Side-chain choices in a minibinder against ClpS

A histidine at the edge of a pocket marks this site on bacterial ClpS, the ATP-dependent Clp protease adapter protein: it touches the binder's N-terminal phenylalanine and hydrogen-bonds to its backbone. In the cell, ClpS recognizes proteins for degradation by their N-terminal residue. All structures and outcomes here are model predictions, and none comes from an experiment.

Target sequence: MSTEQPAVTVRPAVSFAVASDEELERPYRVIVQNDDVTPMDFVVIVLRVFFGLDLARAEQVMLTAHYEGRALVTVLPLQEAQERVYQAHHAAREAGYPLTFYLEPDEQ

Starting binder, 80 residues: FRYIPGFKSTIYNFEINGYKIEAFTLDLIDKGDYFIILKTADPKFANLAFVPGGLSEEELKEAAKEAAEEFVREVEEIEQ

Predicted complex (target, then binder):
């Protein structure tokens, strides 16, 4: 398995130096975005397999994204969220679907 | 998201060389293949497989088991 991924984020040096390891532990919201192509049942399976949701919760999240455009999937530490989103994207693209997740800091 | 009538999924559970494998099979009726997502719970690995469509339930389960066996071989190489 390849461990190389593109470096995509540039941060102020002070914030990066202080927060790098601590940032990986901070909670991030995993968000799923609706599209007009991905089958509803595929979304539910991806949510169950890669994010550990039970069936009822996965269906609820899928329907929320379908009707509202996006939905909160779960909250995870940044490092785990990145790994899970990468896996979910890989599965979706292999199946031929544009299903997309993104991450937001879980800050109020 | 798109509702597709008749979209079916089946979950098979295998134990192979001490690994518990869940095989989530999806009939991609719009694409003519089965899509199989394989995962272990401990350690947490996942892999994907595609199998030609039109199989009986018995044939699909056998194909999923073969995919799970290959997956376990890959996991064993990582863990040695």
């Amino acid at each position: 398995m390849s461990t190389e991924q593109p470096a995509v984020t540039v941060r102020p040096a002070v914030s990066f130096a202080v927060a790098s390891d601590e940032e990986l532990e901070r909670p991030y919201r995993v968000i799923v975005q609706n599209d007009d192509v991905t089958p509803m049942d595929f979304v539910v399976i991806v949510l169950r397999v890669f994010f550990g949701l039970d069936l009822a919760r996965a269906e609820q999240v899928m329907l929320t994204a379908h009707y509202e455009g996006r939905a909160l999937v779960t909250v995870l530490p940044l490092q785990e969220a990145q790994e899970r989103v990468y896996q979910a994207h890989h599965a979706a693209r292999e199946a031929g679907y544009p299903l997309t997740f993104y991450l937001e800091p879980d800050e109020q | 998201f798109r509702y597709i009538p008749g979209f079916k999924s089946t979950i098979y559970n295998f134990e192979i060389n001490g690994y518990k494998i869940e095989a989530f099979t999806l009939d991609l009726i719009d694409k003519g293949d089965y899509f199989i997502i394989l995962k272990t719970a401990d350690p947490k690995f996942a892999n994907l497989a595609f199998v030609p469509g039109g199989l009986s339930e018995e044939e699909l389960k056998e194909a999923a088991k073969e995919a799970a066996e290959e997956f376990v071989r890959e996991v064993e190489e990582i863990e040695q």

Binder Phe1 sits among target Met40, Val43, Met62, Ala65, His66 and Leu99, with its backbone hydrogen-bonded to Asn34, Asp35 and His66. The binder's strands cover a second target surface, which includes Phe42, Ile45, Val49, Phe50 and Ala91. Each round mutates the reference, meaning the best binder so far, and only a predicted improvement is carried forward.

1. Aspartate in place of Phe24 and phenylalanine in place of Leu28, both on the second strand, are predicted to impair binding. Phe24 lies against target Ile45 and Val49, whereas aspartate finds no lasting partner. Position 28 trades target Tyr97 for Asp41, Phe42 and Ile45. Putting a charge beside a hydrophobic patch is a likely cost, though neither mutation is tested alone. The start remains the reference.

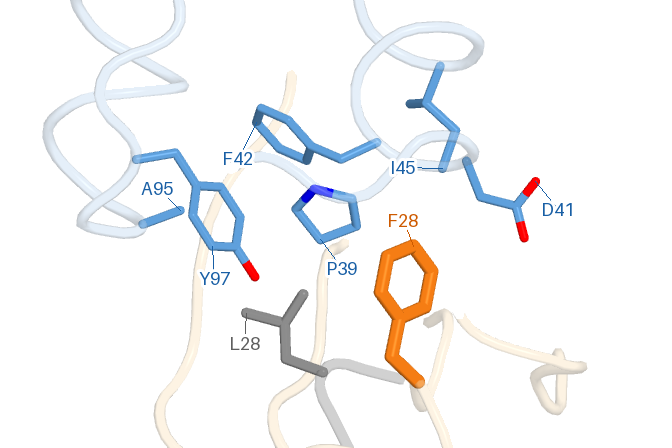
Phenylalanine (orange) in place of Leu28 (gray), with target residues including Asp41, Phe42, Ile45 and Tyr97 in blue. Here and below, any dashes link polar atoms that lie close in one sampled model; a bond that most other predictions lack is treated as absent in the text.

2. With alanine in place of Leu26 and glutamine in place of Phe35, the prediction is impaired binding, and both are dropped. The original residues, on the second and third strands, each contact target Phe42. Alanine only grazes target Ile45, while glutamine exchanges its packing for a hydrogen bond to the backbone of target Ala91. That bond seems poor compensation for the nonpolar surface the pair gives up.

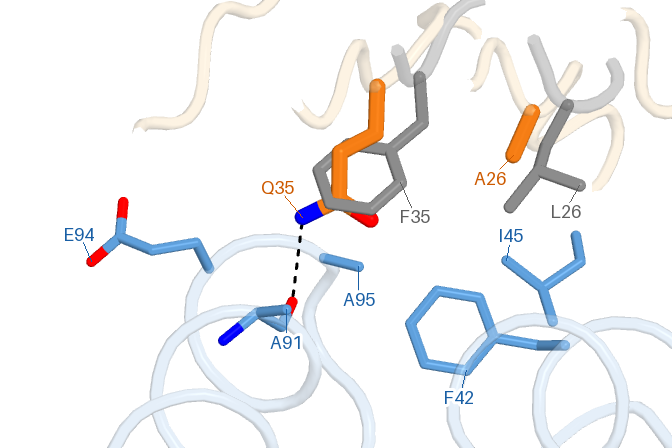
Alanine in place of Leu26 and glutamine in place of Phe35, with target Phe42, Ile45 and Ala91.

3. Tryptophan in place of Leu26, together with leucine in place of Ile37, is predicted to impair binding. Both strand positions keep their target partners: Phe42 and Ile45 for the first, Val49 and Phe50 for the second. However, binder Asp30 and Lys31 lose hold of target Tyr97. The altered shapes may shift the sheet enough to lift that loop away. The reference stands.

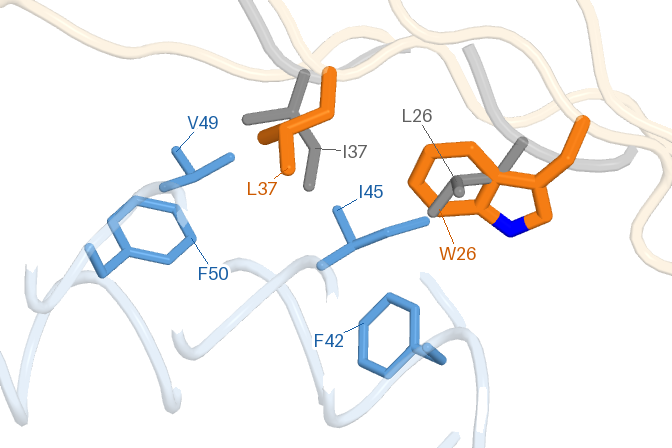
Tryptophan in place of Leu26 and leucine in place of Ile37, with target Phe42, Ile45, Val49 and Phe50.

4. Phenylalanine in place of Tyr3 leaves predicted binding about the same and is not kept. Either ring in this N-terminal loop rests on target Met40, suggesting that the hydroxyl adds little. Binder Asp30 loses its hydrogen bond to target Tyr97 without evident cost.

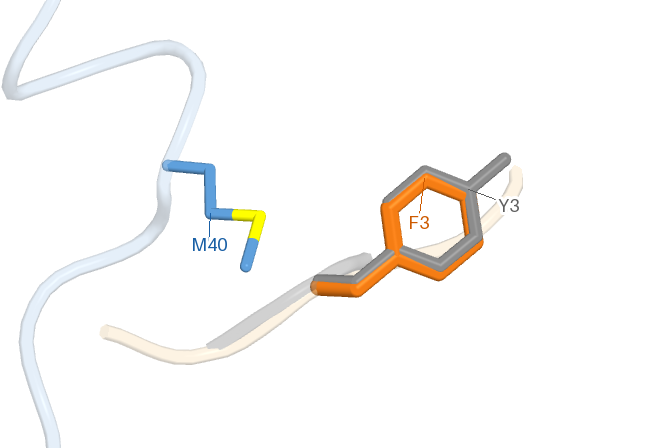
Phenylalanine in place of Tyr3, with target Met40.

5. Putting phenylalanine in place of Arg2 is predicted to impair binding, so arginine stays. The backbone hydrogen bonds to target Thr38 and Met40 survive, but contact with target Val37 disappears. A rigid ring may suit this spot less well than a flexible, positively charged chain, particularly with target Asp36 nearby.

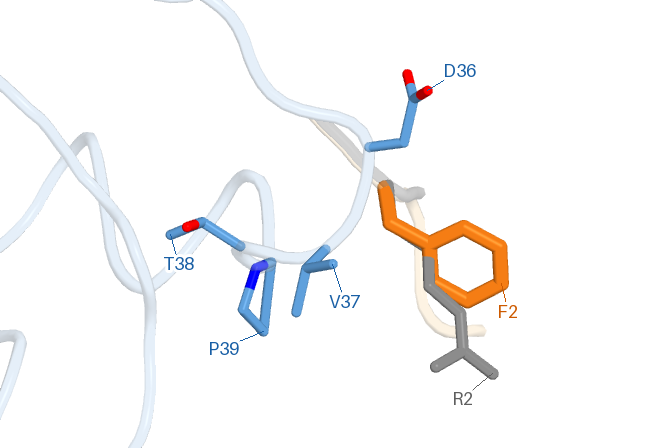
Phenylalanine in place of Arg2, with target Asp36, Val37, Thr38 and Pro39.

6. Tryptophan in place of Lys44 and phenylalanine in place of Leu48 are predicted to improve binding, and both enter the reference. The loop lysine sits near target Arg84, another positive charge. Tryptophan instead lies against target Phe50, Arg84 and Gln87 and hydrogen-bonds to the backbone of Val49. On the fourth strand, Phe48 keeps the leucine's contacts with target His90, Ala91 and Glu94. Replacing repulsion with packing is a plausible explanation, but the credit belongs to the pair.

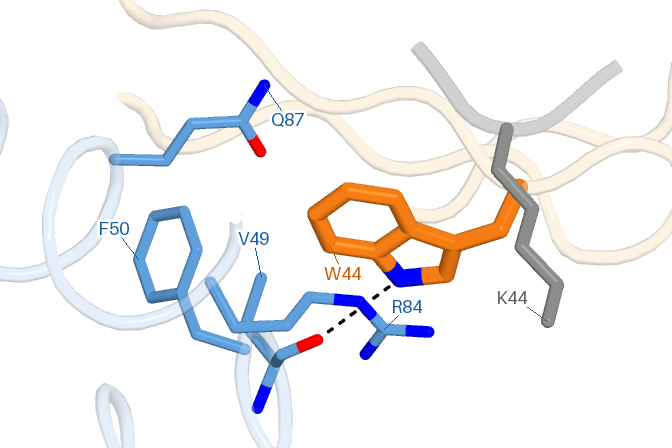
Tryptophan in place of Lys44, with target Val49, Phe50, Arg84 and Gln87.

7. Alanine in place of Ile37 is predicted to improve binding greatly and is carried forward. This third-strand position keeps target Val49 but no longer reaches target Phe50. Elsewhere, binder Phe24 gains target Arg48, binder Leu26 gains target Asp41, and the backbone of binder Ala46 hydrogen-bonds to target Gln87, although binder Phe35 and Trp44 shed some contact. A smaller side chain probably lets the surrounding sheet settle more comfortably against the target's helices.

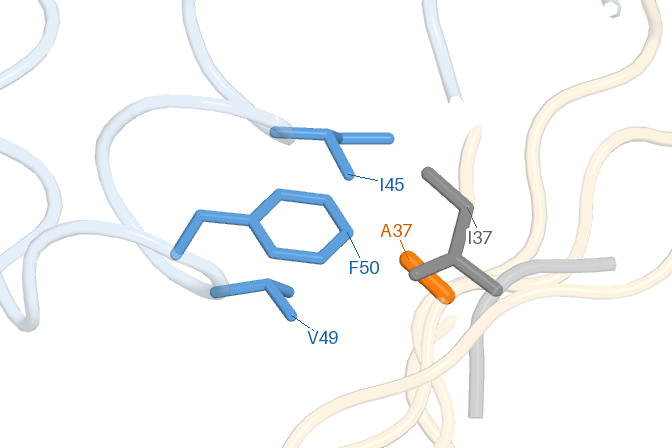
Alanine in place of Ile37, with target Ile45, Val49 and Phe50.

8. Proline in place of Tyr3 and serine in place of Ala46 make little difference to predicted binding. Proline sits against target Met40, which the tyrosine now only brushes. Serine, on the fourth strand, adds hydrogen bonds to target Arg84 and Gln87. Such bonds may do no more than repay the cost of taking polar groups out of water. Neither mutation is kept.

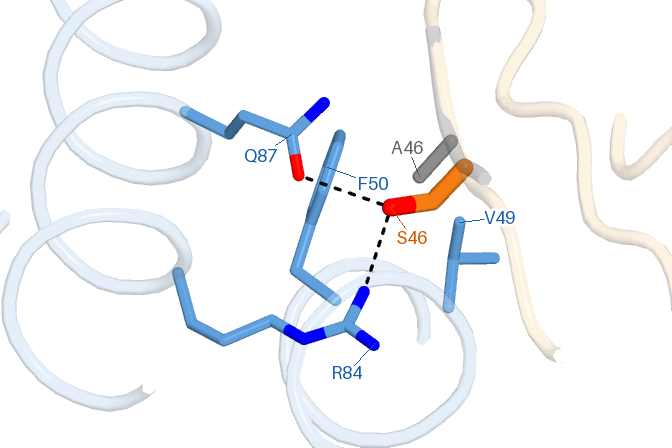
Serine in place of Ala46, with target Val49, Phe50, Arg84 and Gln87.

9. With tryptophan in place of Ile4 and valine in place of Phe48, predicted binding holds level, and the reference is unchanged. Tryptophan meets target Pro39 just as isoleucine does. Valine retains target Phe50 and Ala91 but falls short of His90 and Glu94. The ring at position 48 may be dispensable, unless the two mutations offset each other.

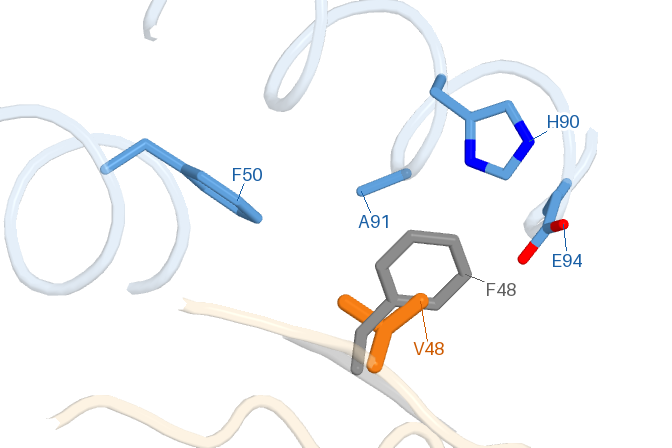
Valine in place of Phe48, with target Phe50, His90, Ala91 and Glu94.

10. Glutamate in place of Asp30 is predicted to be neutral for binding. The longer loop side chain loses the hydrogen bond to target Tyr97 and forms nothing stable instead. As in round 4, that bond appears to contribute little. Aspartate stays.

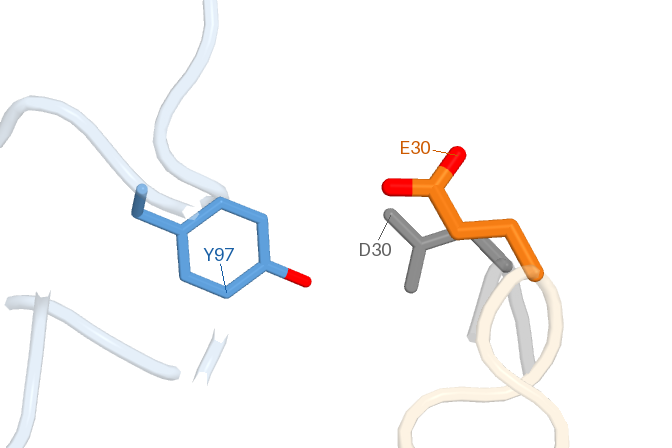
Glutamate in place of Asp30, with target Tyr97.

11. Methionine in place of Phe1 hardly changes predicted binding and is not adopted. Its packing in the target pocket narrows to Val43 and Met62, while the backbone hydrogen bonds to Asn34, Asp35 and His66 persist. Those bonds may matter more to the prediction than a completely filled pocket.

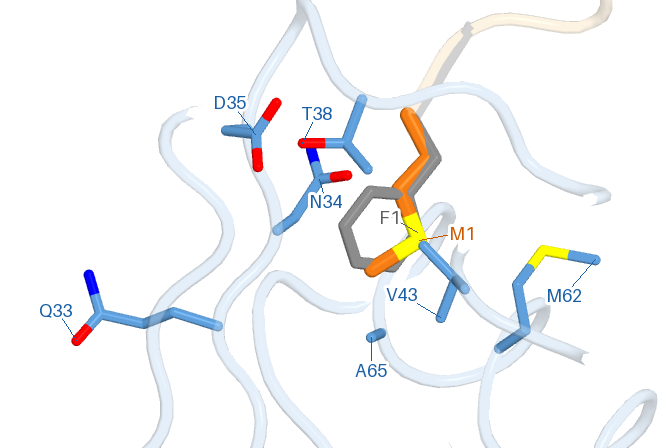
Methionine in place of Phe1, with target residues including Asn34, Asp35, Val43 and Met62.

12. For leucine in place of Phe1, predicted binding is comparable to the reference, which keeps phenylalanine. Leucine touches target Met40, Val43, Met62 and His66 but misses Ala65 and Leu99. Its backbone bonds as before, which fits the idea that a smaller hydrophobic residue can serve here.

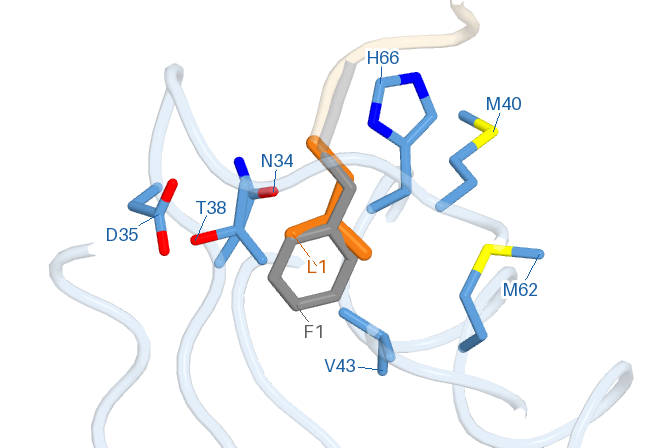
Leucine in place of Phe1, with target residues including Met40, Val43, Met62 and His66.

13. Glutamine in place of Phe7, combined with arginine in place of Asp33, is predicted to improve binding, giving a new reference. The loop phenylalanine leans on target Pro39 and Asp41, which glutamine only skims. On the third strand, aspartate has no regular partner, whereas arginine hydrogen-bonds to the backbone of target Glu94. Reversing the charge near that glutamate could help, as could a polar residue beside target Asp41, but this round cannot separate the two.

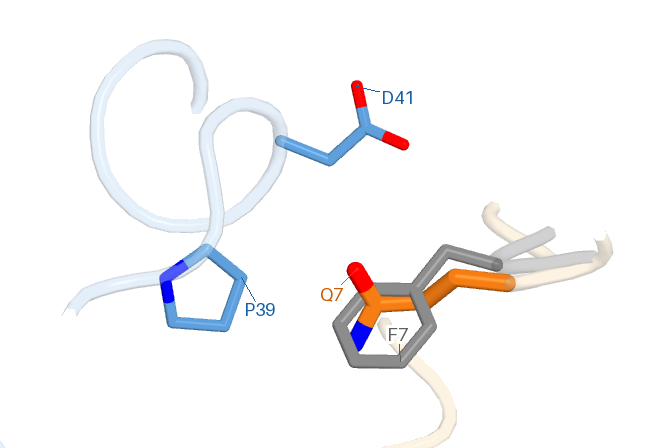
Glutamine in place of Phe7, with target Pro39 and Asp41.

14. Lysine in place of Arg2 has no clear effect on predicted binding, so arginine remains. In this reference, position 2 engages the target through backbone hydrogen bonds to Thr38 and Met40, and lysine preserves them. Unlike the phenylalanine of round 5, it also preserves charge and flexibility, which may explain the tolerance.

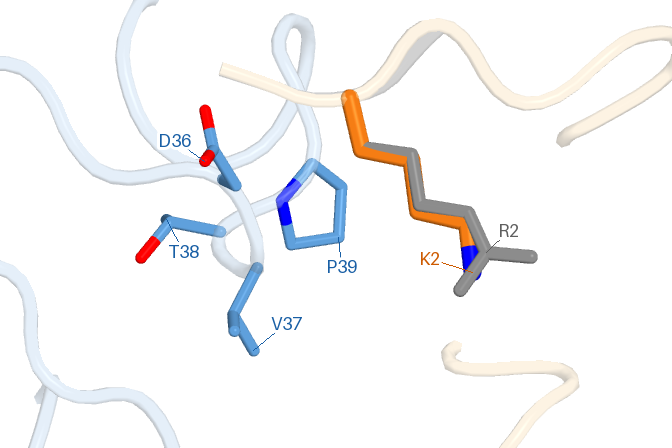
Lysine in place of Arg2, with target Asp36, Val37, Thr38 and Pro39.

15. Serine in place of Lys31 and asparagine in place of Trp44 leave predicted binding roughly where it is, and neither is kept. Serine lets go of target Tyr97. Asparagine loses the tryptophan's hold on target Val49, Phe50, Phe51 and Gly52 and scarcely reaches Arg84, which now hydrogen-bonds to the backbone of binder Pro43. The contacts do not readily explain so small an effect. Perhaps removing the lysine matters more in round 6 than adding the indole ring.

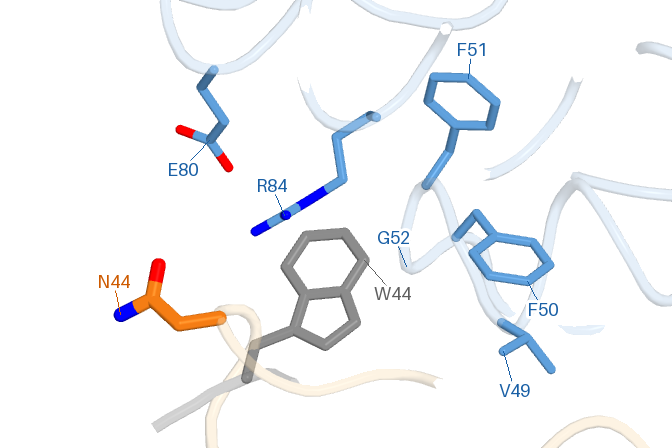
Asparagine in place of Trp44, with target residues including Val49, Phe50, Phe51 and Arg84.

16. Valine in place of Tyr3 and threonine in place of Ala46 are predicted neither to improve nor to impair binding. Valine maintains contact with target Met40. Threonine still meets target Val49 and Phe50, but the backbone hydrogen bond to target Gln87 is gone. Both positions seem permissive, as in round 8, and the reference stands.

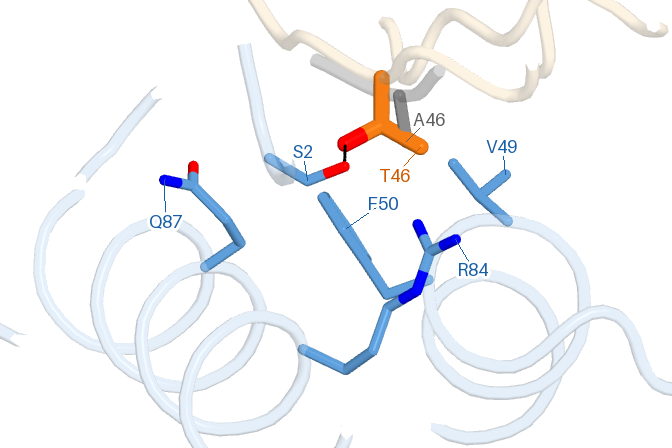
Threonine in place of Ala46, with target residues including Val49, Phe50, Arg84 and Gln87.

17. With valine in place of Phe1 and aspartate in place of Glu70, predicted binding is much the same, and neither is adopted. Valine fills less of the target pocket, touching Met40, Met62 and His66, yet keeps the terminal backbone hydrogen bonds, which likely sustain it. Position 70, in the binder's helix, makes no consistent target contact with either side chain.

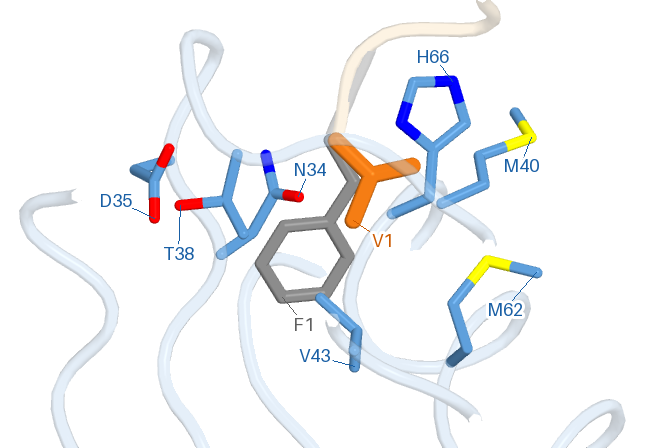
Valine in place of Phe1, with target residues including Asn34, Asp35, Met40, Met62 and His66.

The best design overall is the reference from round 13, which differs from the start by carrying Gln7, Arg33, Ala37, Trp44 and Phe48. It is predicted to bind far better than the start, and its interface is modelled with confidence.

Final sequence: FRYIPGQKSTIYNFEINGYKIEAFTLDLIDKGRYFIALKTADPWFANFAFVPGGLSEEELKEAAKEAAEEFVREVEEIEQ

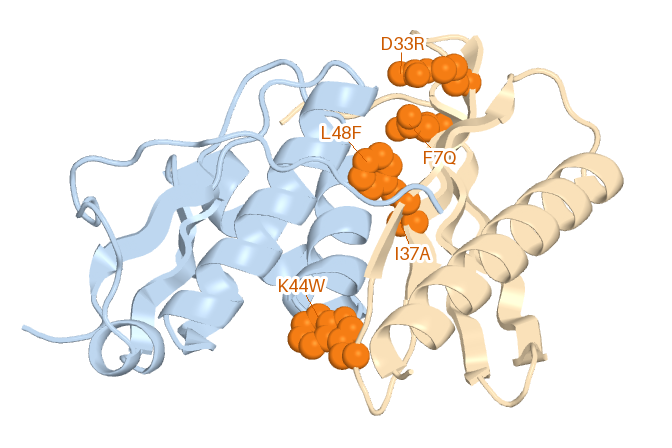
The whole final complex, with the target pale blue, the binder pale orange and side chains that differ from the start as orange spheres.

Against ClpS, the predictions favor a binder whose first two residues lay their backbone along target Asn34, Asp35, His66, Thr38 and Met40. Binder position 1 accepts several hydrophobic side chains, with phenylalanine filling the pocket most fully and methionine, leucine and valine faring similarly. Position 2 does better with arginine or lysine than with phenylalanine, while position 3 is tolerant.

On the binder's sheet, the predictions favor substantial hydrophobic residues at 24, 26 and 35 over target Phe42, Ile45 and Val49, although that evidence comes from paired mutations. The clearest single preference is for a small residue at 37, where alanine gives the largest predicted gain. Around this core, they favor an uncharged residue at 44 with a hydrophobic one at 48, and glutamine at 7 together with arginine at 33. They argue against a positive charge beside target Arg84, extra bulk in the middle of the sheet, and polar replacements for the rings covering the target's hydrophobic patch.